Side-chain requirements for a minibinder against Streptomyces uridine kinase

A site built largely from β-strands poses two chemical problems at once. Its backbone amides and carbonyls need hydrogen-bond partners in the proper register, while its side chains, here a mixture of aliphatic groups, histidines and carboxylates, need neighbours of suitable size and polarity. The target presenting this site is uridine kinase from Streptomyces, and the binder is a miniprotein of 87 residues.

Target sequence: MLVVATEGFLRPASLRYEYGKEDPDSYYDSWFDTGALWREVFGPLEAGGSGRVLPDLWDPATDRATRSPYRPLPEGGVLVVHGPLLLGHWFPFDLSVHLRLSPGALRRRTEEGERWTLPAFARYEDEAAPGDRADAVVRADDPLHPAWTGWAGPRPDA

Starting binder: GRRRRLRRLRRLLRELLDPEFQPGDNVSDETIAFRFRYGDSDKDIDEKIAEIVETLKAILAENGVVIDASVDEDGNVIPNDPPDDDQ

Here is the predicted structure of the unmutated complex.
Amino acid sequence: MLVVATEGFLRPASLRYEYGKEDPDSYYDSWFDTGALWREVFGPLEAGGSGRVLPDLWDPATDRATRSPYRPLPEGGVLVVHGPLLLGHWFPFDLSVHLRLSPGALRRRTEEGERWTLPAFARYEDEAAPGDRADAVVRADDPLHPAWTGWAGPRPDA
Amino acid sequence: GRRRRLRRLRRLLRELLDPEFQPGDNVSDETIAFRFRYGDSDKDIDEKIAEIVETLKAILAENGVVIDASVDEDGNVIPNDPPDDDQ
């Protein structure tokens, strides 16, 4: 199993900040290098591909290439990709689980200096409708007090 | 077949996530998605269900969402700490 966080595919700061440091449309359209995800993660897993996945490309904390080695994913293996704004790019996922937050919960989870991104998440709901695209939805309205989020299925009457 | 087993896994995850809360109009900031590498060898998705569920639970926990349940070898959802019926 290989796990890929989309945070490892953020573009360099020089590209992310081309239209200002806090532009919601740039965040939505350009911050995540979806081309690199296609080329380095999904393409290798197609028929005739190398079977070798790059797990991350860029370290946003240092603003430097990670230089991670390519990792083989054997036949029958599972790739996991997680991060924001992931649905609506036609990535060839077999199964998707979407974390659903109320607007209030999303604001509370977003630091004040990052709240400029909220219009991008509103646009995401409008354009991609991730709750309709995902195979399952998790309601996570109180991330500060994680509780039993529930499970499906009827309970027998006592 | 493989298509049938994927549908079974989808249903199982919905059981874990309590669909009774499911017409809320909430906005979310993360998706966890899975791609299986298919090849010439026959790989049984059912053999990977436990690993998939544990990986999903770990990523959810990193996002502050704790699912207190597991999946047995037969694909049934088992609450790790079931509610007290006397409450």

All structures are predicted, and each outcome comes from comparing computed interfaces, not from measurement.

In the starting design, the binder's first strand, Glu30 to Arg37, pairs with two target segments, Gly76 to Gly83 and Asp94 to Leu99. The binder's first helix covers target Leu95, and its second lies against target Met1, His82, Val97 and Leu99. Each candidate is made from the best design so far, called the template, and is judged against it.

1. With arginine 10 changed to tyrosine, arginine 35 to phenylalanine and glutamate 51 to phenylalanine, the target is predicted to be engaged less well than by the template. On the binder's first strand, Phe35 keeps its backbone pairing and adds nonpolar contacts, but forfeits a salt bridge to target Asp94 and a hydrogen bond to the backbone of target Pro92. In the helices, Tyr10 trades a salt bridge with target Asp135 for hydrogen bonding, and Phe51 reaches target Val78. The pose shifts, and the added aromatic surface apparently fails to repay the polar losses.

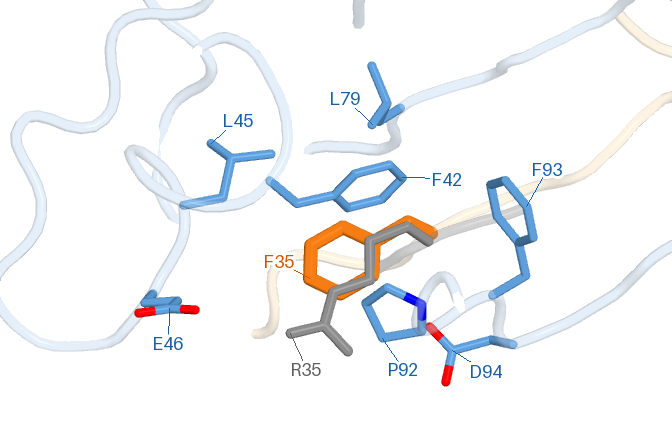
Arginine 35 to phenylalanine near target Leu79, Pro92 and Asp94, with the old side chain gray, the new one orange and target residues blue. Here and below, any dashes link polar atoms that lie close in one sampled model; a bond that most other predictions lack is treated as absent in the text.

2. The variant taking glutamate 20 to aspartate and aspartate 29 to glutamate is modelled as engaging the target more strongly than the template does. Binder loop position 20 has no steady contact in either form. Just before the first strand, Glu29 leaves target Leu106 and Phe121 to lie against His98 and Arg100, hydrogen bonding to the histidine. The extra methylene plausibly supplies the reach for this bond, despite the like charge of target Glu125 nearby. Both replacements enter the template.

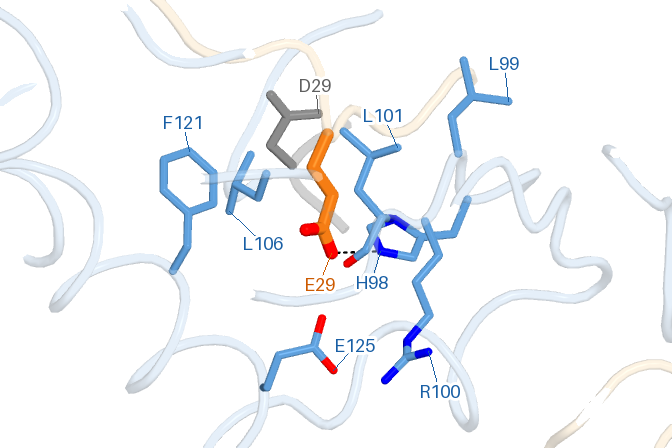
Aspartate 29 to glutamate, with target His98, Arg100 and Glu125.

3. Changing aspartate 25 to proline, glutamate 29 to arginine and alanine 69 to methionine is calculated to disfavor complex formation strongly. Binder Pro25 removes a carboxylate from the vicinity of target Glu7 and Glu114, and Arg29 forms a salt bridge with the latter. However, the hydrogen bond from position 29 to target His98 disappears, as does the backbone pairing of the binder's second strand, at position 69, with target Trp148. These losses seem to outweigh the improved charge matching.

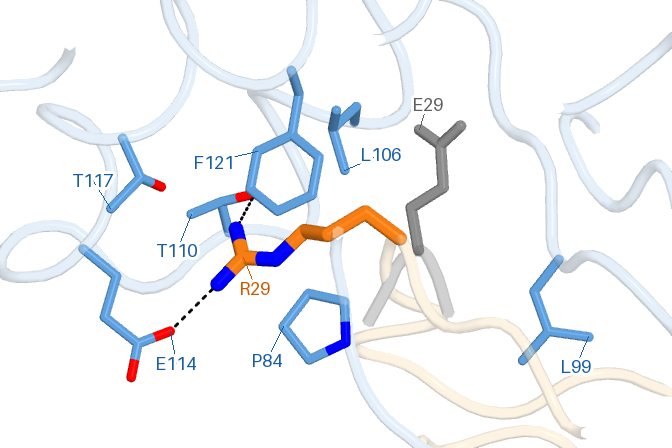
Glutamate 29 to arginine, with target Leu106, Thr110, Glu114 and Phe121.

4. Once glutamate 29 goes to arginine and tyrosine 38 to tryptophan, binding is expected to decrease relative to the template. In a shifted pose, binder Arg29 rests against target Leu106 and Phe121 without bonding to His98. Trp38, in the loop after the binder's first strand, only grazes target Asp94, to which the tyrosine hydrogen bonds. The repeated loss at position 29 is suggestive, although neither replacement is isolated.

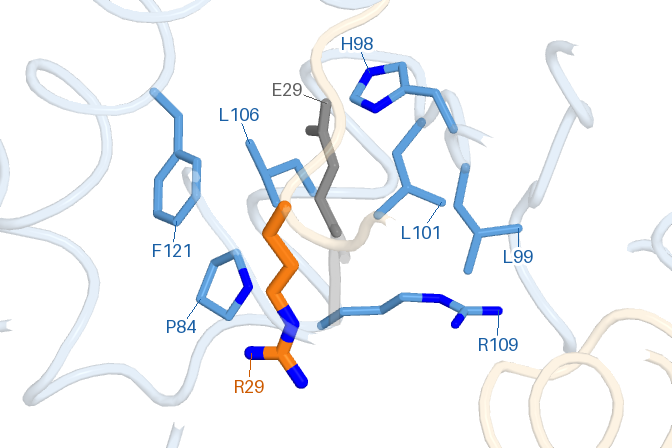
Glutamate 29 to arginine, with target His98, Leu106 and Phe121.

5. With leucine 12 changed to histidine, glutamine 22 to tyrosine and lysine 48 to leucine, predicted engagement is about as good as the template's. In the binder's first helix, position 12 moves from target His82 to Met1. Binder positions 22 and 48 make little or no contact before or after, while binder Leu16 gains target Val3 and Val80. These small exchanges may cancel, and the template is retained.

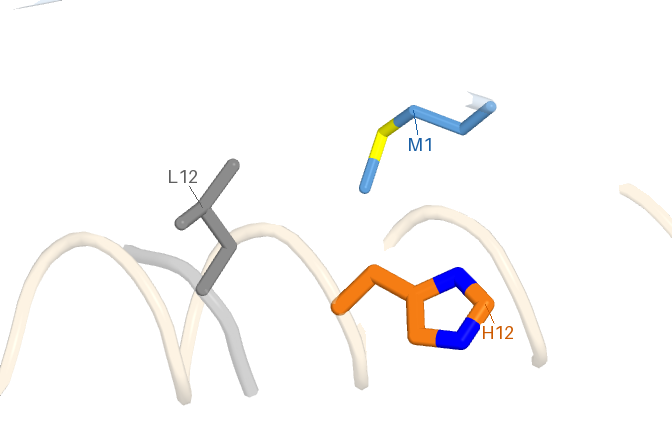
Leucine 12 to histidine beside target Met1, with the old binder laid onto the new pose.

6. The variant taking glutamate 29 to lysine, glutamate 30 to glycine and lysine 57 to glutamate is predicted to engage the target far less strongly than the template does. Binder Lys29 touches only target Leu106. Gly30 keeps its backbone pairing with target Leu99 but loses the hydrogen bonds to His82 and His98, and glycine may also loosen the start of the strand. Binder position 57 still meets target Trp148, so the adjacent glutamates are the likelier source of the loss.

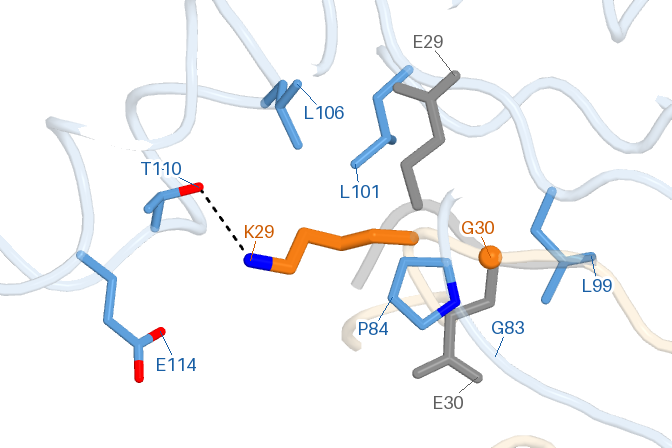
Glutamate 29 to lysine and glutamate 30 to glycine, with target Gly83, Leu99 and Leu106.

7. The calculations indicate that changing threonine 31 to valine, tyrosine 38 to lysine and isoleucine 49 to asparagine disfavors the complex. Binder Val31 resembles threonine in shape and still meets target Leu86 and Leu87, but lacks the hydroxyl that bonds to His98. Lys38 loses target Asp94, and Asn49, in the binder's second helix, exchanges nonpolar contact with target Leu95 and Trp151 for a hydrogen bond to the Asp94 backbone. Both polar and nonpolar losses may contribute.

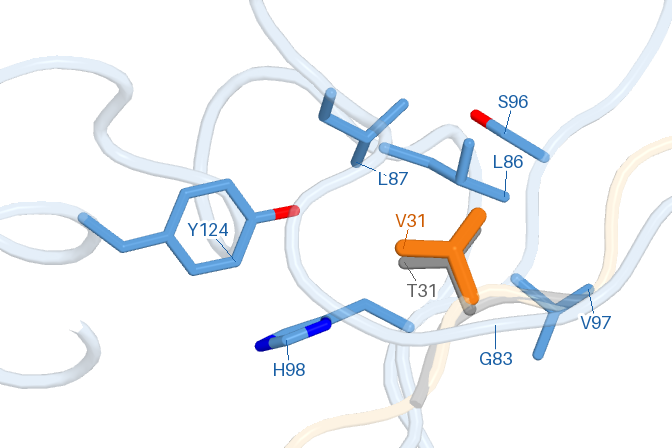
Threonine 31 to valine, with target Leu86, Leu87 and His98.

8. When arginine 8 goes to asparagine, lysine 48 to leucine and alanine 50 to serine, binding is expected to fall far below the template's. The shorter Asn8, in the binder's first helix, no longer reaches target Met1, and positions 48 and 50 in the second helix lose only marginal contacts. Elsewhere, binder Ile49 parts from target Asp94. These modest changes do not readily explain so large a decline.

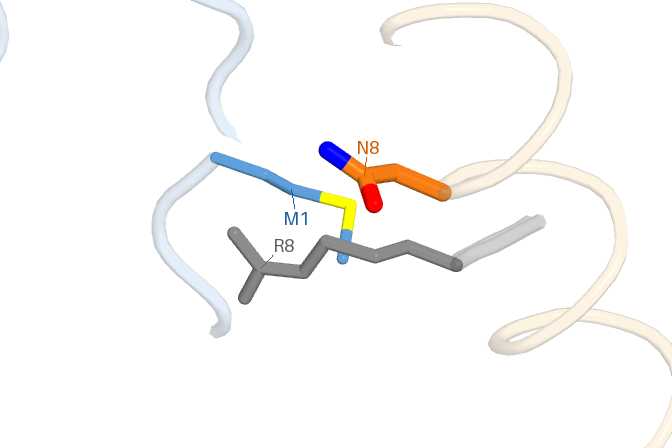
Arginine 8 to asparagine beside target Met1, with the old binder superposed on the new pose.

9. With leucine 12 changed to tyrosine and tyrosine 38 to phenylalanine, modelled engagement is far poorer than the template's. Binder position 12 moves from target His82 to Val3, and Phe38, lacking a hydroxyl, merely brushes target Asp94. Nearby, binder Arg35 switches its salt bridge from target Asp94 to Glu46, and binder Arg37 loses target Leu45 and Gly51. Contacts around the end of the strand are thus rearranged, but no single one clearly accounts for the result.

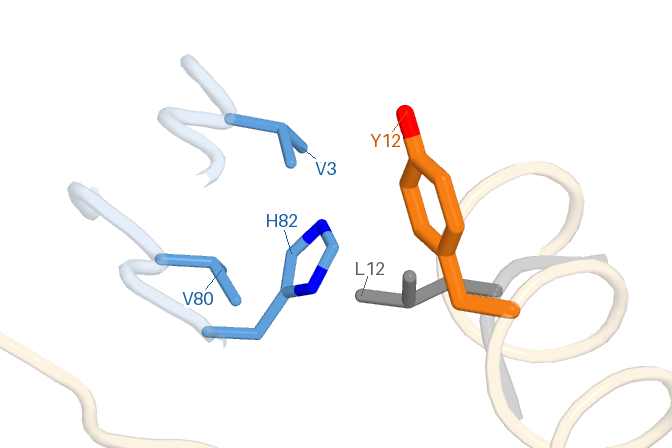
Leucine 12 to tyrosine, with target Val3, Val80 and His82.

10. The variant taking phenylalanine 21 to leucine, phenylalanine 34 to isoleucine and valine 65 to isoleucine is computed to engage the target less strongly than the template does. Midway along the binder's first strand, Ile34 preserves the backbone bonds and contact with target Leu95 but loses Val78 and Val80, which suggests that the ring is needed to span both target strands. The pose shifts, and in the binder's loops Leu21 gains target Pro146 while Ile65 leaves that region for target Leu99.

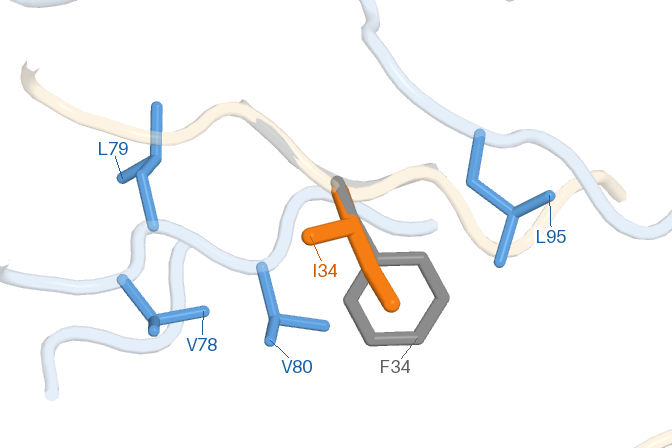
Phenylalanine 34 to isoleucine, with target Val78, Val80 and Leu95.

11. Changing arginine 35 to leucine, alanine 69 to tyrosine and valine 71 to glutamate is calculated to disfavor the complex heavily. Like phenylalanine before it, binder Leu35 holds the backbone pairing with target Leu79 but cannot reproduce arginine's polar bonds to Pro92 and Asp94. In the binder's second strand, Tyr69 and Glu71 lose target Trp148 and Arg139, respectively. The penalty may therefore be shared between two strands.

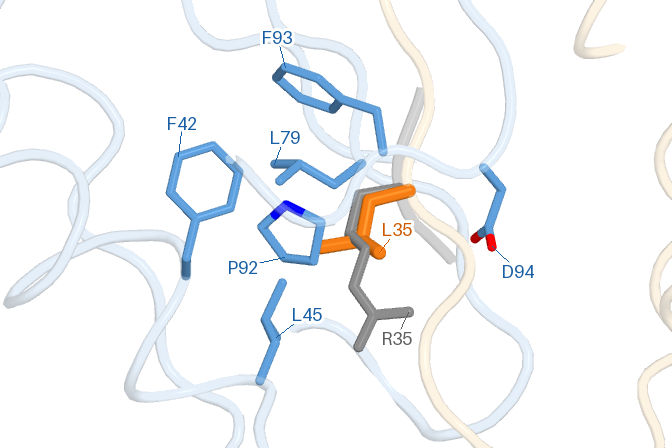
Arginine 35 to leucine, with target Phe42, Leu79, Pro92 and Asp94.

12. Once glutamate 29 goes to tyrosine, alanine 33 to valine and arginine 35 to leucine, binding is expected to drop sharply relative to the template. Binder Tyr29 spreads over more of the target but hydrogen bonds to Glu125 there instead of His98. Binder Val33 adds contact with target Phe42, Val81 and Leu86, while Leu35 again lacks the arginine's polar bonds. The pose shifts and binder Thr31 loses target Leu86, so the extra bulk may displace existing interactions.

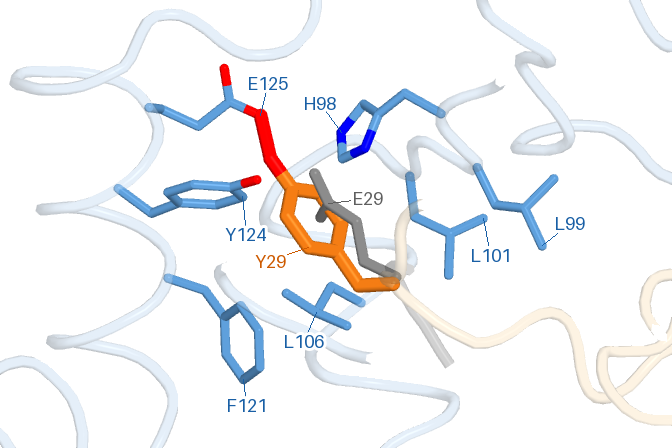
Glutamate 29 to tyrosine, with target His98, Phe121, Tyr124 and Glu125.

13. With aspartate 18 changed to alanine, tyrosine 38 to asparagine and aspartate 42 to glutamate, the target is predicted to be engaged better than by the template. Binder positions 18 and 42 have no steady contact in either form, and Asn38 gives up the hydrogen bond to target Asp94 to rest against Glu75. The pose shifts, bringing binder Arg2 and Leu6 onto target Asp94 and binder Leu9 onto target Leu95. Similar helix contacts arise in candidate 12, so they cannot alone explain the gain. All three replacements are carried forward.

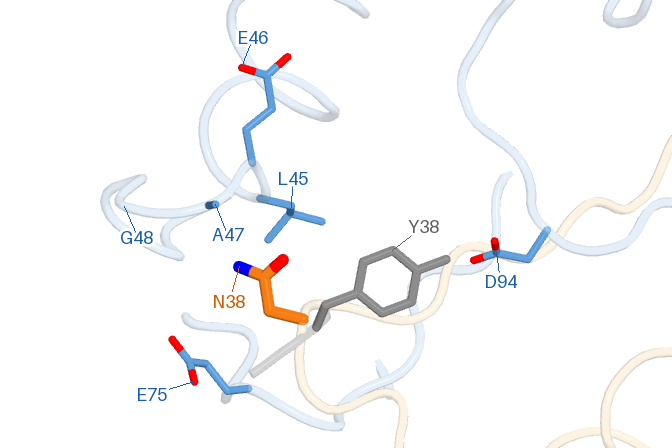
Tyrosine 38 to asparagine, with target Glu75 and Asp94.

14. The variant taking glutamate 15 to arginine, asparagine 38 to tyrosine and glycine 75 to leucine is modelled as engaging the target more strongly than the template does. The binder's restored Tyr38 only skims target Glu75 and Gly76, without regaining its bond to Asp94. Binder Arg15, in the first helix, and Leu75, in the third strand, make no steady contact, nor did their predecessors. The contacts leave the improvement unexplained, though an effect on the binder's own fold is possible. This candidate becomes the template.

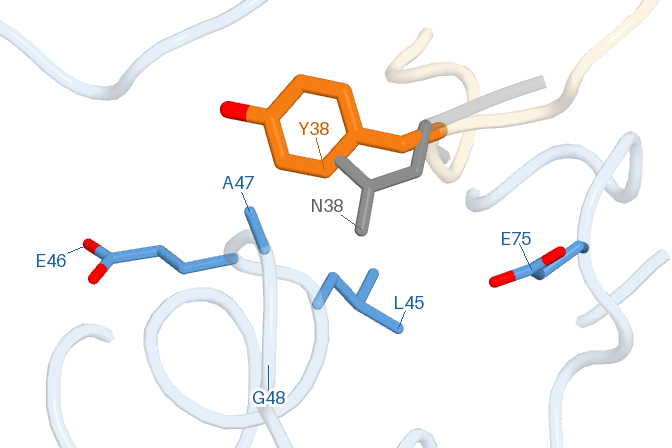
Asparagine 38 to tyrosine, with target Leu45, Glu46 and Glu75.

15. By calculation, changing glycine 24 to glutamine, alanine 33 to tryptophan and phenylalanine 36 to tyrosine strongly disfavors complex formation. Binder Tyr36 keeps the phenylalanine's contacts, but Gln24 loses a backbone hydrogen bond to target Arg109, and the much larger Trp33 leaves target Ser96 while reaching His82, Leu86 and Leu87. Binder Leu17 and Ala18 also lose their template contacts with target Val138 and Arg139. Crowding at the strand and distortion of the glycine loop are both plausible causes.

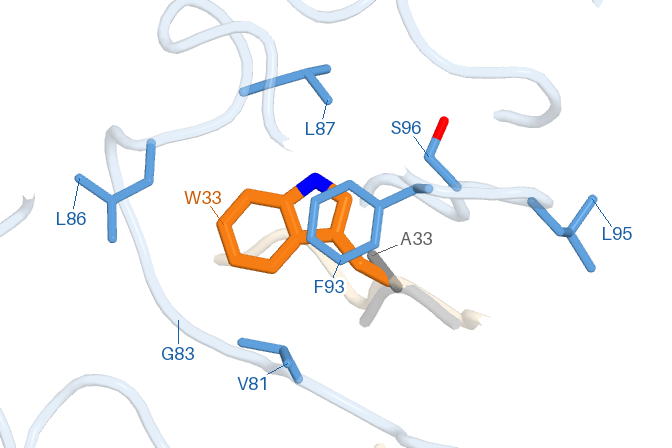
Alanine 33 to tryptophan, with target Val81, Leu86, Leu87 and Phe93.

16. When glutamate 29 goes to arginine and glutamate 30 to glutamine, binding is expected to decrease greatly relative to the template. Binder Arg29 again abandons target His98 for a salt bridge with Glu114. Gln30 retains its backbone bonds but loses the hydrogen bond to target His82. The pose shifts, and binder Ala18 and Phe21 lose their bonds to target Arg139. As in candidate 6, the two histidines appear better served by glutamates.

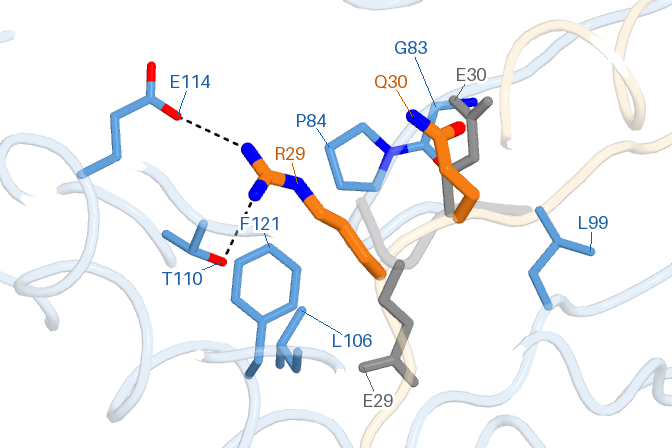
Glutamate 29 to arginine and glutamate 30 to glutamine, with target Gly83, Leu99 and Glu114.

17. With glutamine 22 changed to valine, serine 28 to tryptophan and isoleucine 32 to valine, the target is predicted to be engaged about as well as by the template. Binder Val32, still β-branched, preserves contact with target His82 and backbone pairing with Val97. In the preceding binder loop, Val22 keeps target Pro143 and Trp28 reaches target Glu114. The largely conserved contacts fit the level outcome, and the replacements are not adopted.

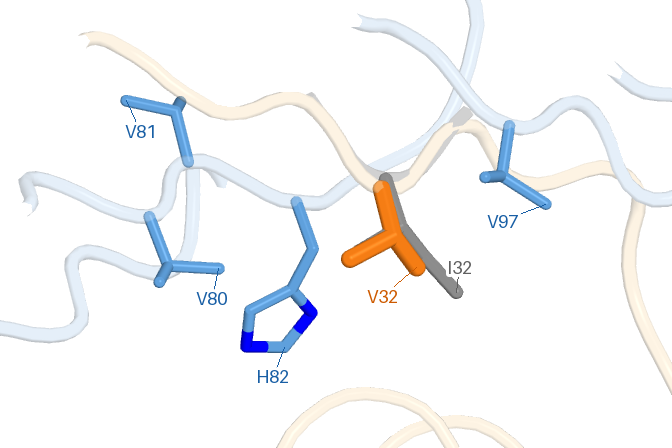
Isoleucine 32 to valine, with target His82 and Val97.

The best design overall is candidate 14, whose interface is confidently predicted and ranks far above the starting one. It differs from the starting binder by Arg15, Ala18, Asp20, Glu29, Glu42 and Leu75.

Final binder: GRRRRLRRLRRLLRRLLAPDFQPGDNVSEETIAFRFRYGDSEKDIDEKIAEIVETLKAILAENGVVIDASVDEDLNVIPNDPPDDDQ

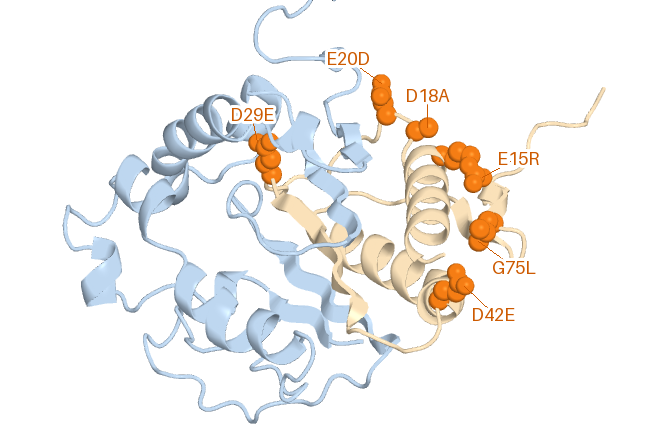
The whole final complex, with the target pale blue, the binder pale orange and side chains that differ from the start as orange spheres.

The predictions favor a binder whose strand from position 30 to 37 pairs with both target segments. At its entrance, they favor Glu29, Glu30 and Thr31 as hydrogen-bond partners for target His82 and His98. Further along the binder, they favor isoleucine or valine at 32, a small side chain at 33, phenylalanine at 34 to span target Val78, Val80 and Leu95, and arginine at 35 to bond with the backbone of target Pro92. Aliphatic helix residues cover target Leu95, Val97 and Leu99, while the binder loop from Ala18 to Gly24 holds target Arg109 and Arg139, the latter partly through a salt bridge from binder Asp20.

Because the replacements come in groups, these preferences remain inferences. The candidates predicted to fare poorly argue against basic or aromatic residues at binder position 29, loss of the carboxylate at 30, added bulk at 33 and nonpolar substitutes at 35, even where such changes bring new contacts.